Designing a minibinder for a RusA family endodeoxyribonuclease

The binder covers a helix and its neighbouring loops near the C-terminal end of the target, a RusA family crossover junction endodeoxyribonuclease from Bacteroidales. All structures and binding changes described here are computed, not measured.

Target sequence: MINFILNKRPLSYNSADPAKKKRYKAELVSSCQRKYKRKLKPYTSEHLYGLVYYFFRENLSLDADNLSKPVWDSLNGVLYGDDSQIITRSIIAIDLNQYDVNLIDFSGLDGETIVDIVNSVFTEKHTLYIECGLVNNNMWIFNLEENANRL

Starting binder, 71 residues: SKKEYEKQIEKTKGAKEKLQKRLKEVRKLKKENPGSKRLKELEAEEKKVEAKIKAANLAFRILRRKKARAQ

Folding the sequences together gives this model.
Amino acid sequence: MINFILNKRPLSYNSADPAKKKRYKAELVSSCQRKYKRKLKPYTSEHLYGLVYYFFRENLSLDADNLSKPVWDSLNGVLYGDDSQIITRSIIAIDLNQYDVNLIDFSGLDGETIVDIVNSVFTEKHTLYIECGLVNNNMWIFNLEENANRL
Amino acid sequence: SKKEYEKQIEKTKGAKEKLQKRLKEVRKLKKENPGSKRLKELEAEEKKVEAKIKAANLAFRILRRKKARAQ
């Protein structure tokens, strides 16, 4: 599994500005490479999931669907050969002015990532948490309203 | 591992102690009648340091719980 944090307002899919797309890609790739350095080993042909959490403290009107694609387009050729390998994609946008950060369960993360994400969500207006890994069949659940706690 | 959580707890404790010392210093400087621009800078720093202390407290709570369950 590969995960990292970027303190930046995400690019929307509706953005047509090629210069913004190029800068966004550079920042995503740089943030990932800073964490993993020369240890970053891209996936080759495996089926993958992609997970993005966007935490923010700003009065924004946003469409979460428009935030996911630019992340995975930017990491194409860096984390995987083809973004069609990502067969499960999740995007979660959380307004920290409306949702109490203390109710979010970070306990699934390693200790260093817990410290990093908790520090970021308390001090930054924008936190992107990005995770990519091998698909697990248990990720495919229905009736999330009732069954989310069973994970 | 249990040792990994202990390592992160100790790092966070050290960072929190430095932040608490800085917070006391900022609050002392605010009381010394700084100019308007300097006062705004000190208020911004105070808020940032307070936020980092809150983050450290939450991190402690999570890491201690994970350490206890790591047996």

The target's helix presents G111, E112, I114, V115, V118, N119, F122 and T123, with F106 and S107 in a loop alongside. The binder lays its second helix along this surface, while its first helix meets the end near G111. Each variant is built on the best design so far, called the baseline, and compared with it.

Carrying T to F at position 12, the binder is predicted to bind worse than the baseline. T12, on the first helix, only grazes the target's V115, and the variant cannot be placed reliably. An aromatic ring may need more room than this spot offers.

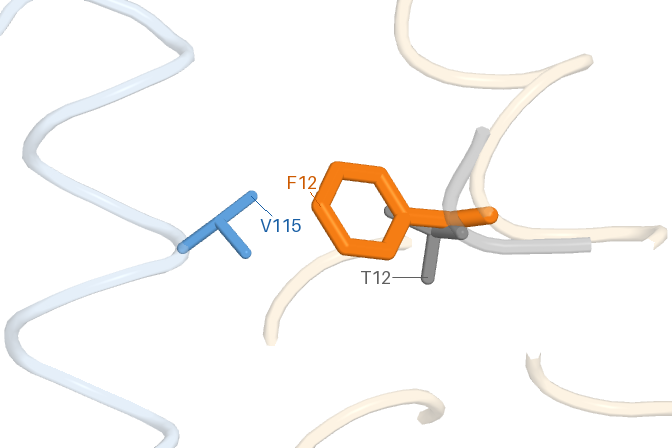
T to F at position 12 near the target's V115, with the old side chain gray, the new one orange and target residues blue. In every panel, a dashed line is a polar contact in that particular model; the discussion ignores those that don't recur across predictions.

The variant with K to W at position 54 and R to Y at position 61 is modelled to engage the target less strongly. On the second helix, K54 lies against the target's F122 and R61 brushes N102. Both flexible, charged side chains become rigid rings and the binding position becomes uncertain, but neither substitution can be singled out.

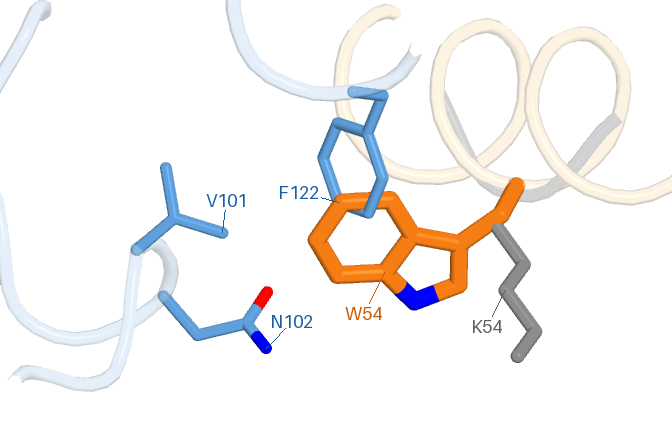
K to W at position 54, laid onto the baseline pose, with the target's V101, N102 and F122.

With A to V at position 51 and L to Q at position 63, the binder is expected to bind less tightly. A51 sits at the edge of the target's F122 and T123, and L63 rests on G111. No dependable arrangement emerges. Added bulk at 51, added polarity at 63 or both could be responsible.

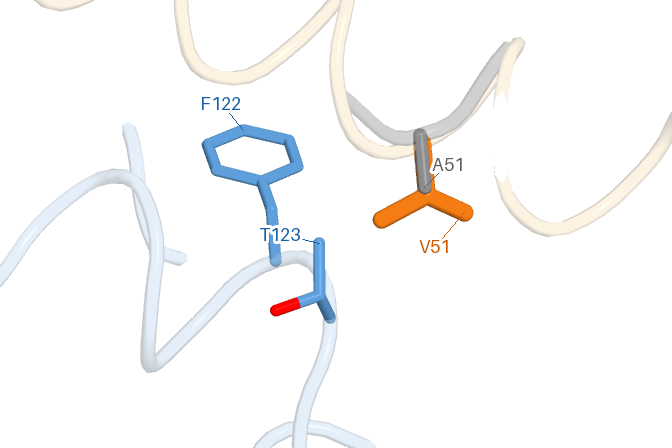
A to V at position 51, laid onto the baseline pose, with the target's F122 and T123.

Carrying Q to R at position 8, the binder has weaker predicted binding. Q8, on the first helix, lies against the target's G111 and E112. Arginine might seem a natural partner for that glutamate, yet the variant has no reliable placement, so a nearby opposite charge appears not to be enough.

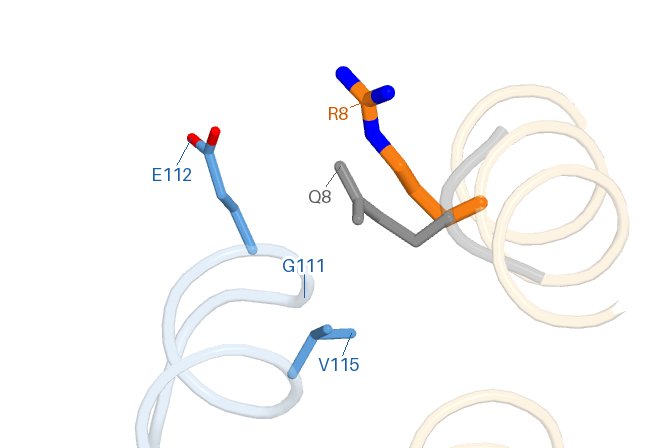
Q to R at position 8, laid onto the baseline pose, with the target's G111, E112 and V115.

The variant with K to R at position 54 alone is computed to engage the target about as strongly as the baseline. Both residues lean on the target's F122, probably because each offers the ring a long, flexible chain. The baseline keeps lysine.

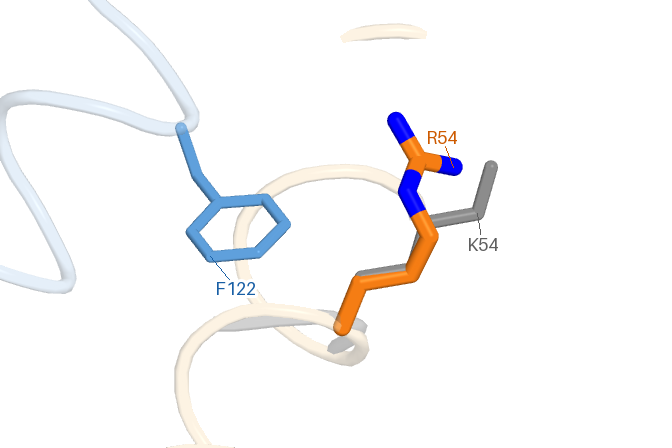
K to R at position 54 beside the target's F122.

With L to M at position 58, the binder is expected to bind more tightly. L58, on the second helix, contacts the target's V118 and F122. Methionine keeps those contacts and also reaches N102 and F106. Its longer, unbranched side chain seems to span the largely nonpolar space between the target's helix and loop. M58 enters the baseline.

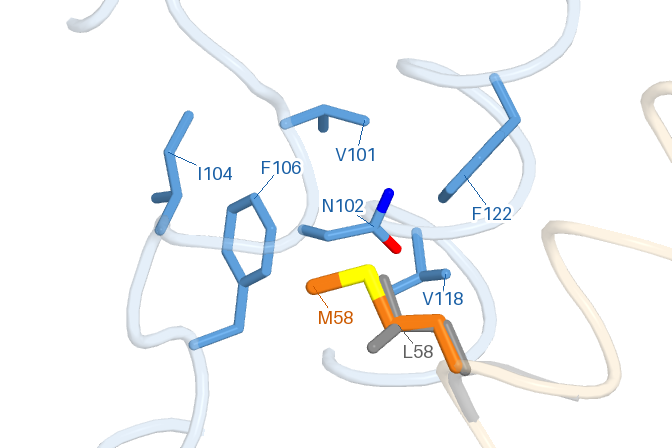
L to M at position 58 among the target's N102, F106, V118 and F122.

Carrying L to V at position 63, the binder is predicted to bind far worse. Leucine's contact with the target's G111 gives way to an uncertain placement. Glycine has no side chain, so its partner must reach the backbone. Valine may be too short, and it is also less suited to a helix. The earlier glutamine result is compatible with a preference for leucine here.

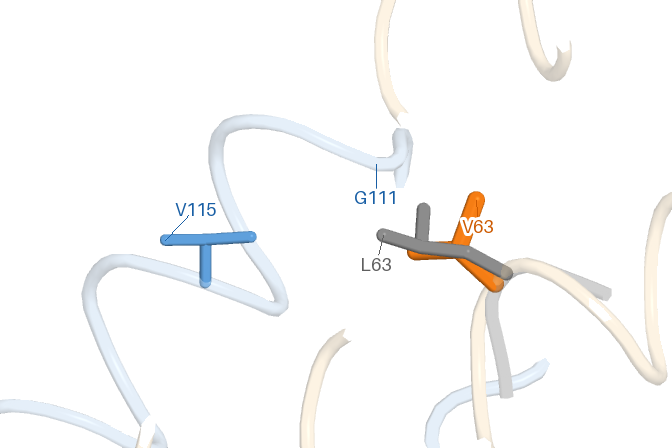
L to V at position 63 near the target's G111 and V115.

The variant with A to I at position 59 is modelled to engage the target more strongly. Alanine hardly reaches the target's V118, whereas isoleucine nestles against both V115 and V118, plausibly filling a hydrophobic gap. Elsewhere, the binder's K66 gains a hydrogen bond to the backbone of the target's L109, and the binder's E4 is no longer close to the like-charged D110. L63 loses its contact with G111, and K66 its packing against S107. I59 is carried forward.

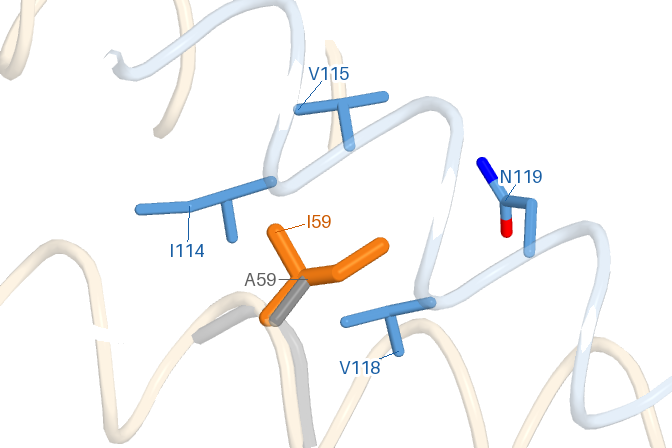
A to I at position 59 with the target's I114, V115, V118 and N119.

With A to G at position 51, the binder is expected to bind less tightly. Both residues just skim the target's F122 and T123, so the contacts do not explain the loss. Glycine's flexibility may destabilize the second helix.

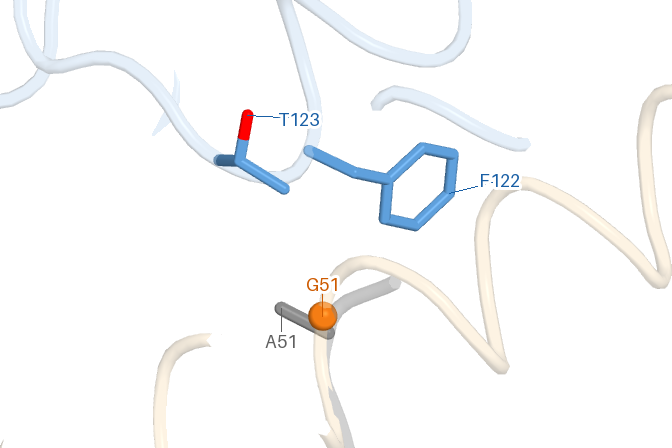
A to G at position 51 near the target's F122 and T123.

Carrying E to R at position 4, the binder has far weaker predicted binding. E4, on the first helix, lies near the target's E112, so reversing its charge could in principle relieve repulsion. Instead the binder adopts a different pose, with R4 forming a salt bridge to the target's D105. That pairing apparently cannot make up for leaving the earlier arrangement.

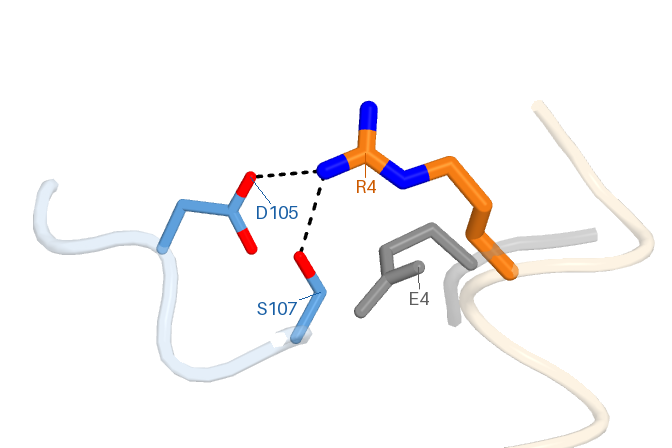
E to R at position 4, with the old binder laid onto the new pose, near the target's D105 and S107.

The variant with A to I at position 55 is computed to engage the target far less strongly. A55 already fits against the target's V118 and F122, and with isoleucine the binder finds no trustworthy position. The same substitution helped one helical turn away, at 59, where alanine seemed to leave space. Here it probably wedges the helices apart.

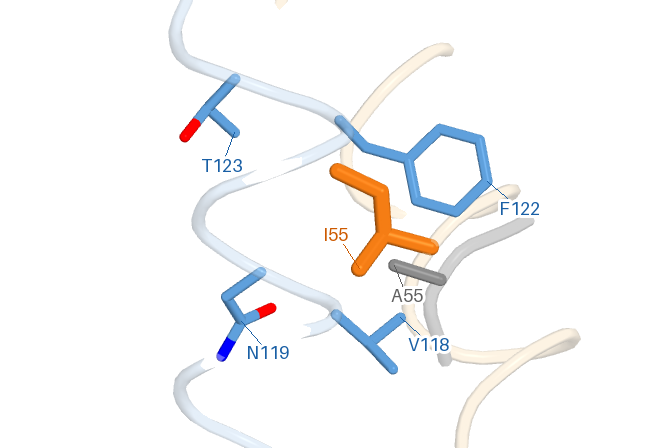
A to I at position 55 facing the target's V118, N119, F122 and T123.

With Q to Y at position 8, the binder is expected to bind more tightly. In this baseline, Q8 makes only glancing contact with the target's E112 and V115. Tyrosine lies against both and against G111, although the binder's E4 again comes close to the target's D110. A broad, uncharged ring may cover this patch better than either glutamine or arginine. Y8 joins the baseline.

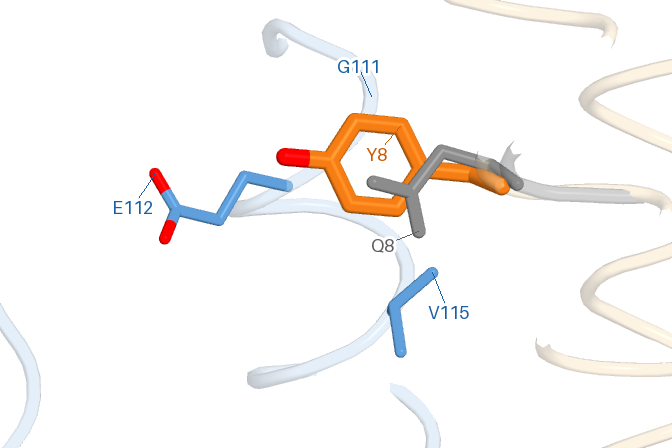
Q to Y at position 8 with the target's G111, E112 and V115.

Carrying K to G at position 66, the binder is predicted to bind worse. K66, late in the second helix, hydrogen-bonds to the backbone of the target's S107 and lies along I114, while glycine keeps no lasting contact. The binder's E4 gains a hydrogen bond to the G111 backbone and its I62 gains contact with F106, but these seem not to replace lysine's polar tip and nonpolar stem.

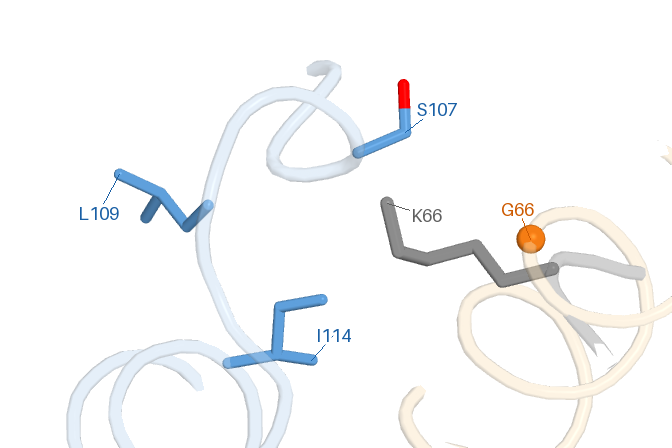
K to G at position 66 near the target's S107, L109 and I114.

The variant with K to P at position 24 and R to A at position 69 is modelled to engage the target more strongly. These positions lie on the first and second helices, and neither holds a steady target contact before or after. The binder's K66 regains its packing against the target's S107, but the contacts offer little explanation, particularly as proline usually disrupts helices. Both substitutions are kept, and neither can be credited alone.

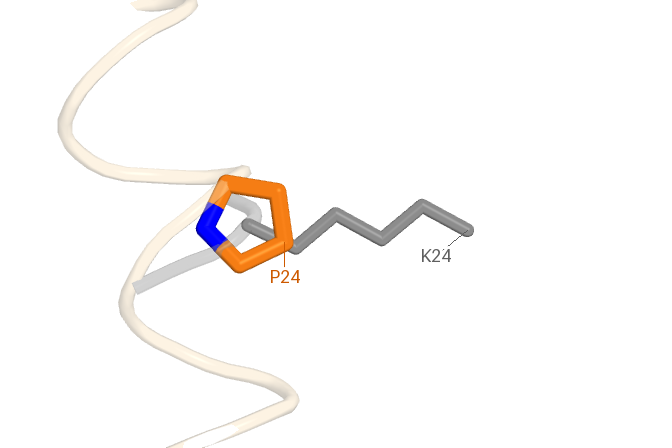
K to P at position 24, with no target residue close enough to be drawn.

With A to S at position 56, the binder is expected to bind about as tightly. Neither side chain keeps contact with the target, which probably makes this small change on the second helix easy to tolerate. Alanine stays.

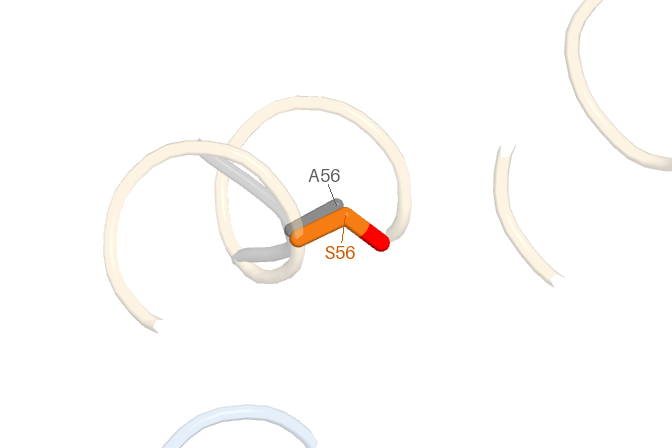
A to S at position 56, with no target residue close enough to be drawn.

Carrying K to R at position 54, now on the updated baseline, the binder again has about the same predicted binding. Arginine rests against the target's F122 as lysine does, suggesting that the two are interchangeable here. Lysine stays.

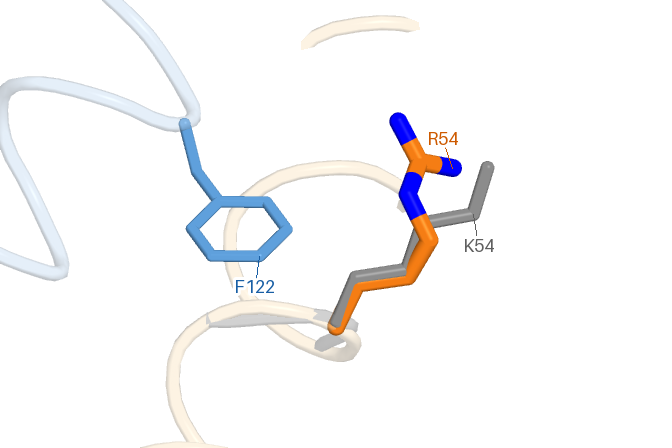
K to R at position 54 on the updated baseline, beside the target's F122.

The best design overall differs from the start by Y8, P24, M58, I59 and A69. It is predicted to bind far better, and its interface is modelled with confidence.

Final binder: SKKEYEKYIEKTKGAKEKLQKRLPEVRKLKKENPGSKRLKELEAEEKKVEAKIKAANMIFRILRRKKAAAQ

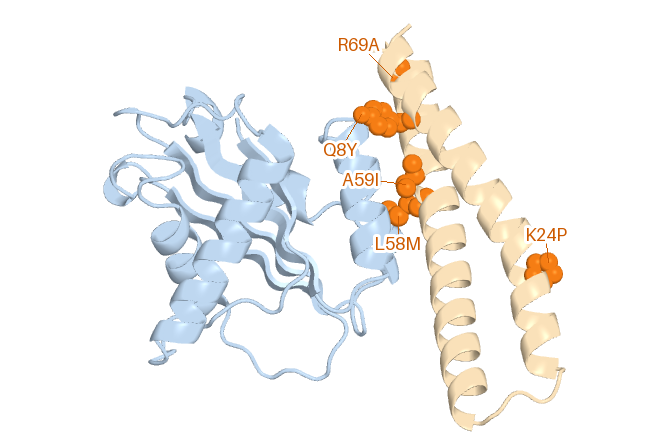
The whole final complex, with the target pale blue, the binder pale orange and side chains that differ from the start shown as orange spheres.

Against this target, the predictions favor a helix with nonpolar side chains sized to the available space. At the centre, a long, flexible M58 reaches the target's N102, F106, V118 and F122, a branched I59 covers V115 and V118, and a small A55 fits against V118, N119 and F122. Further along, the binder's I62 meets F106, S107 and I114, L63 now rests on I114, and K66 bonds to the S107 backbone. The first helix contributes an aromatic Y8 over G111, E112 and V115.

At the other end, the predictions accept lysine or arginine at binder position 54 beside the target's F122. The binder's K52 contacts T123 and its K48 forms a salt bridge with E124, though neither position is varied.

The predictions disfavor bulk at binder positions 12 and 55, valine at 63, and glycine at 51 or 66. They also disfavor arginine at 4 or 8, despite the target's acidic residues nearby. On this surface, a close fit appears to matter more than added opposite charge.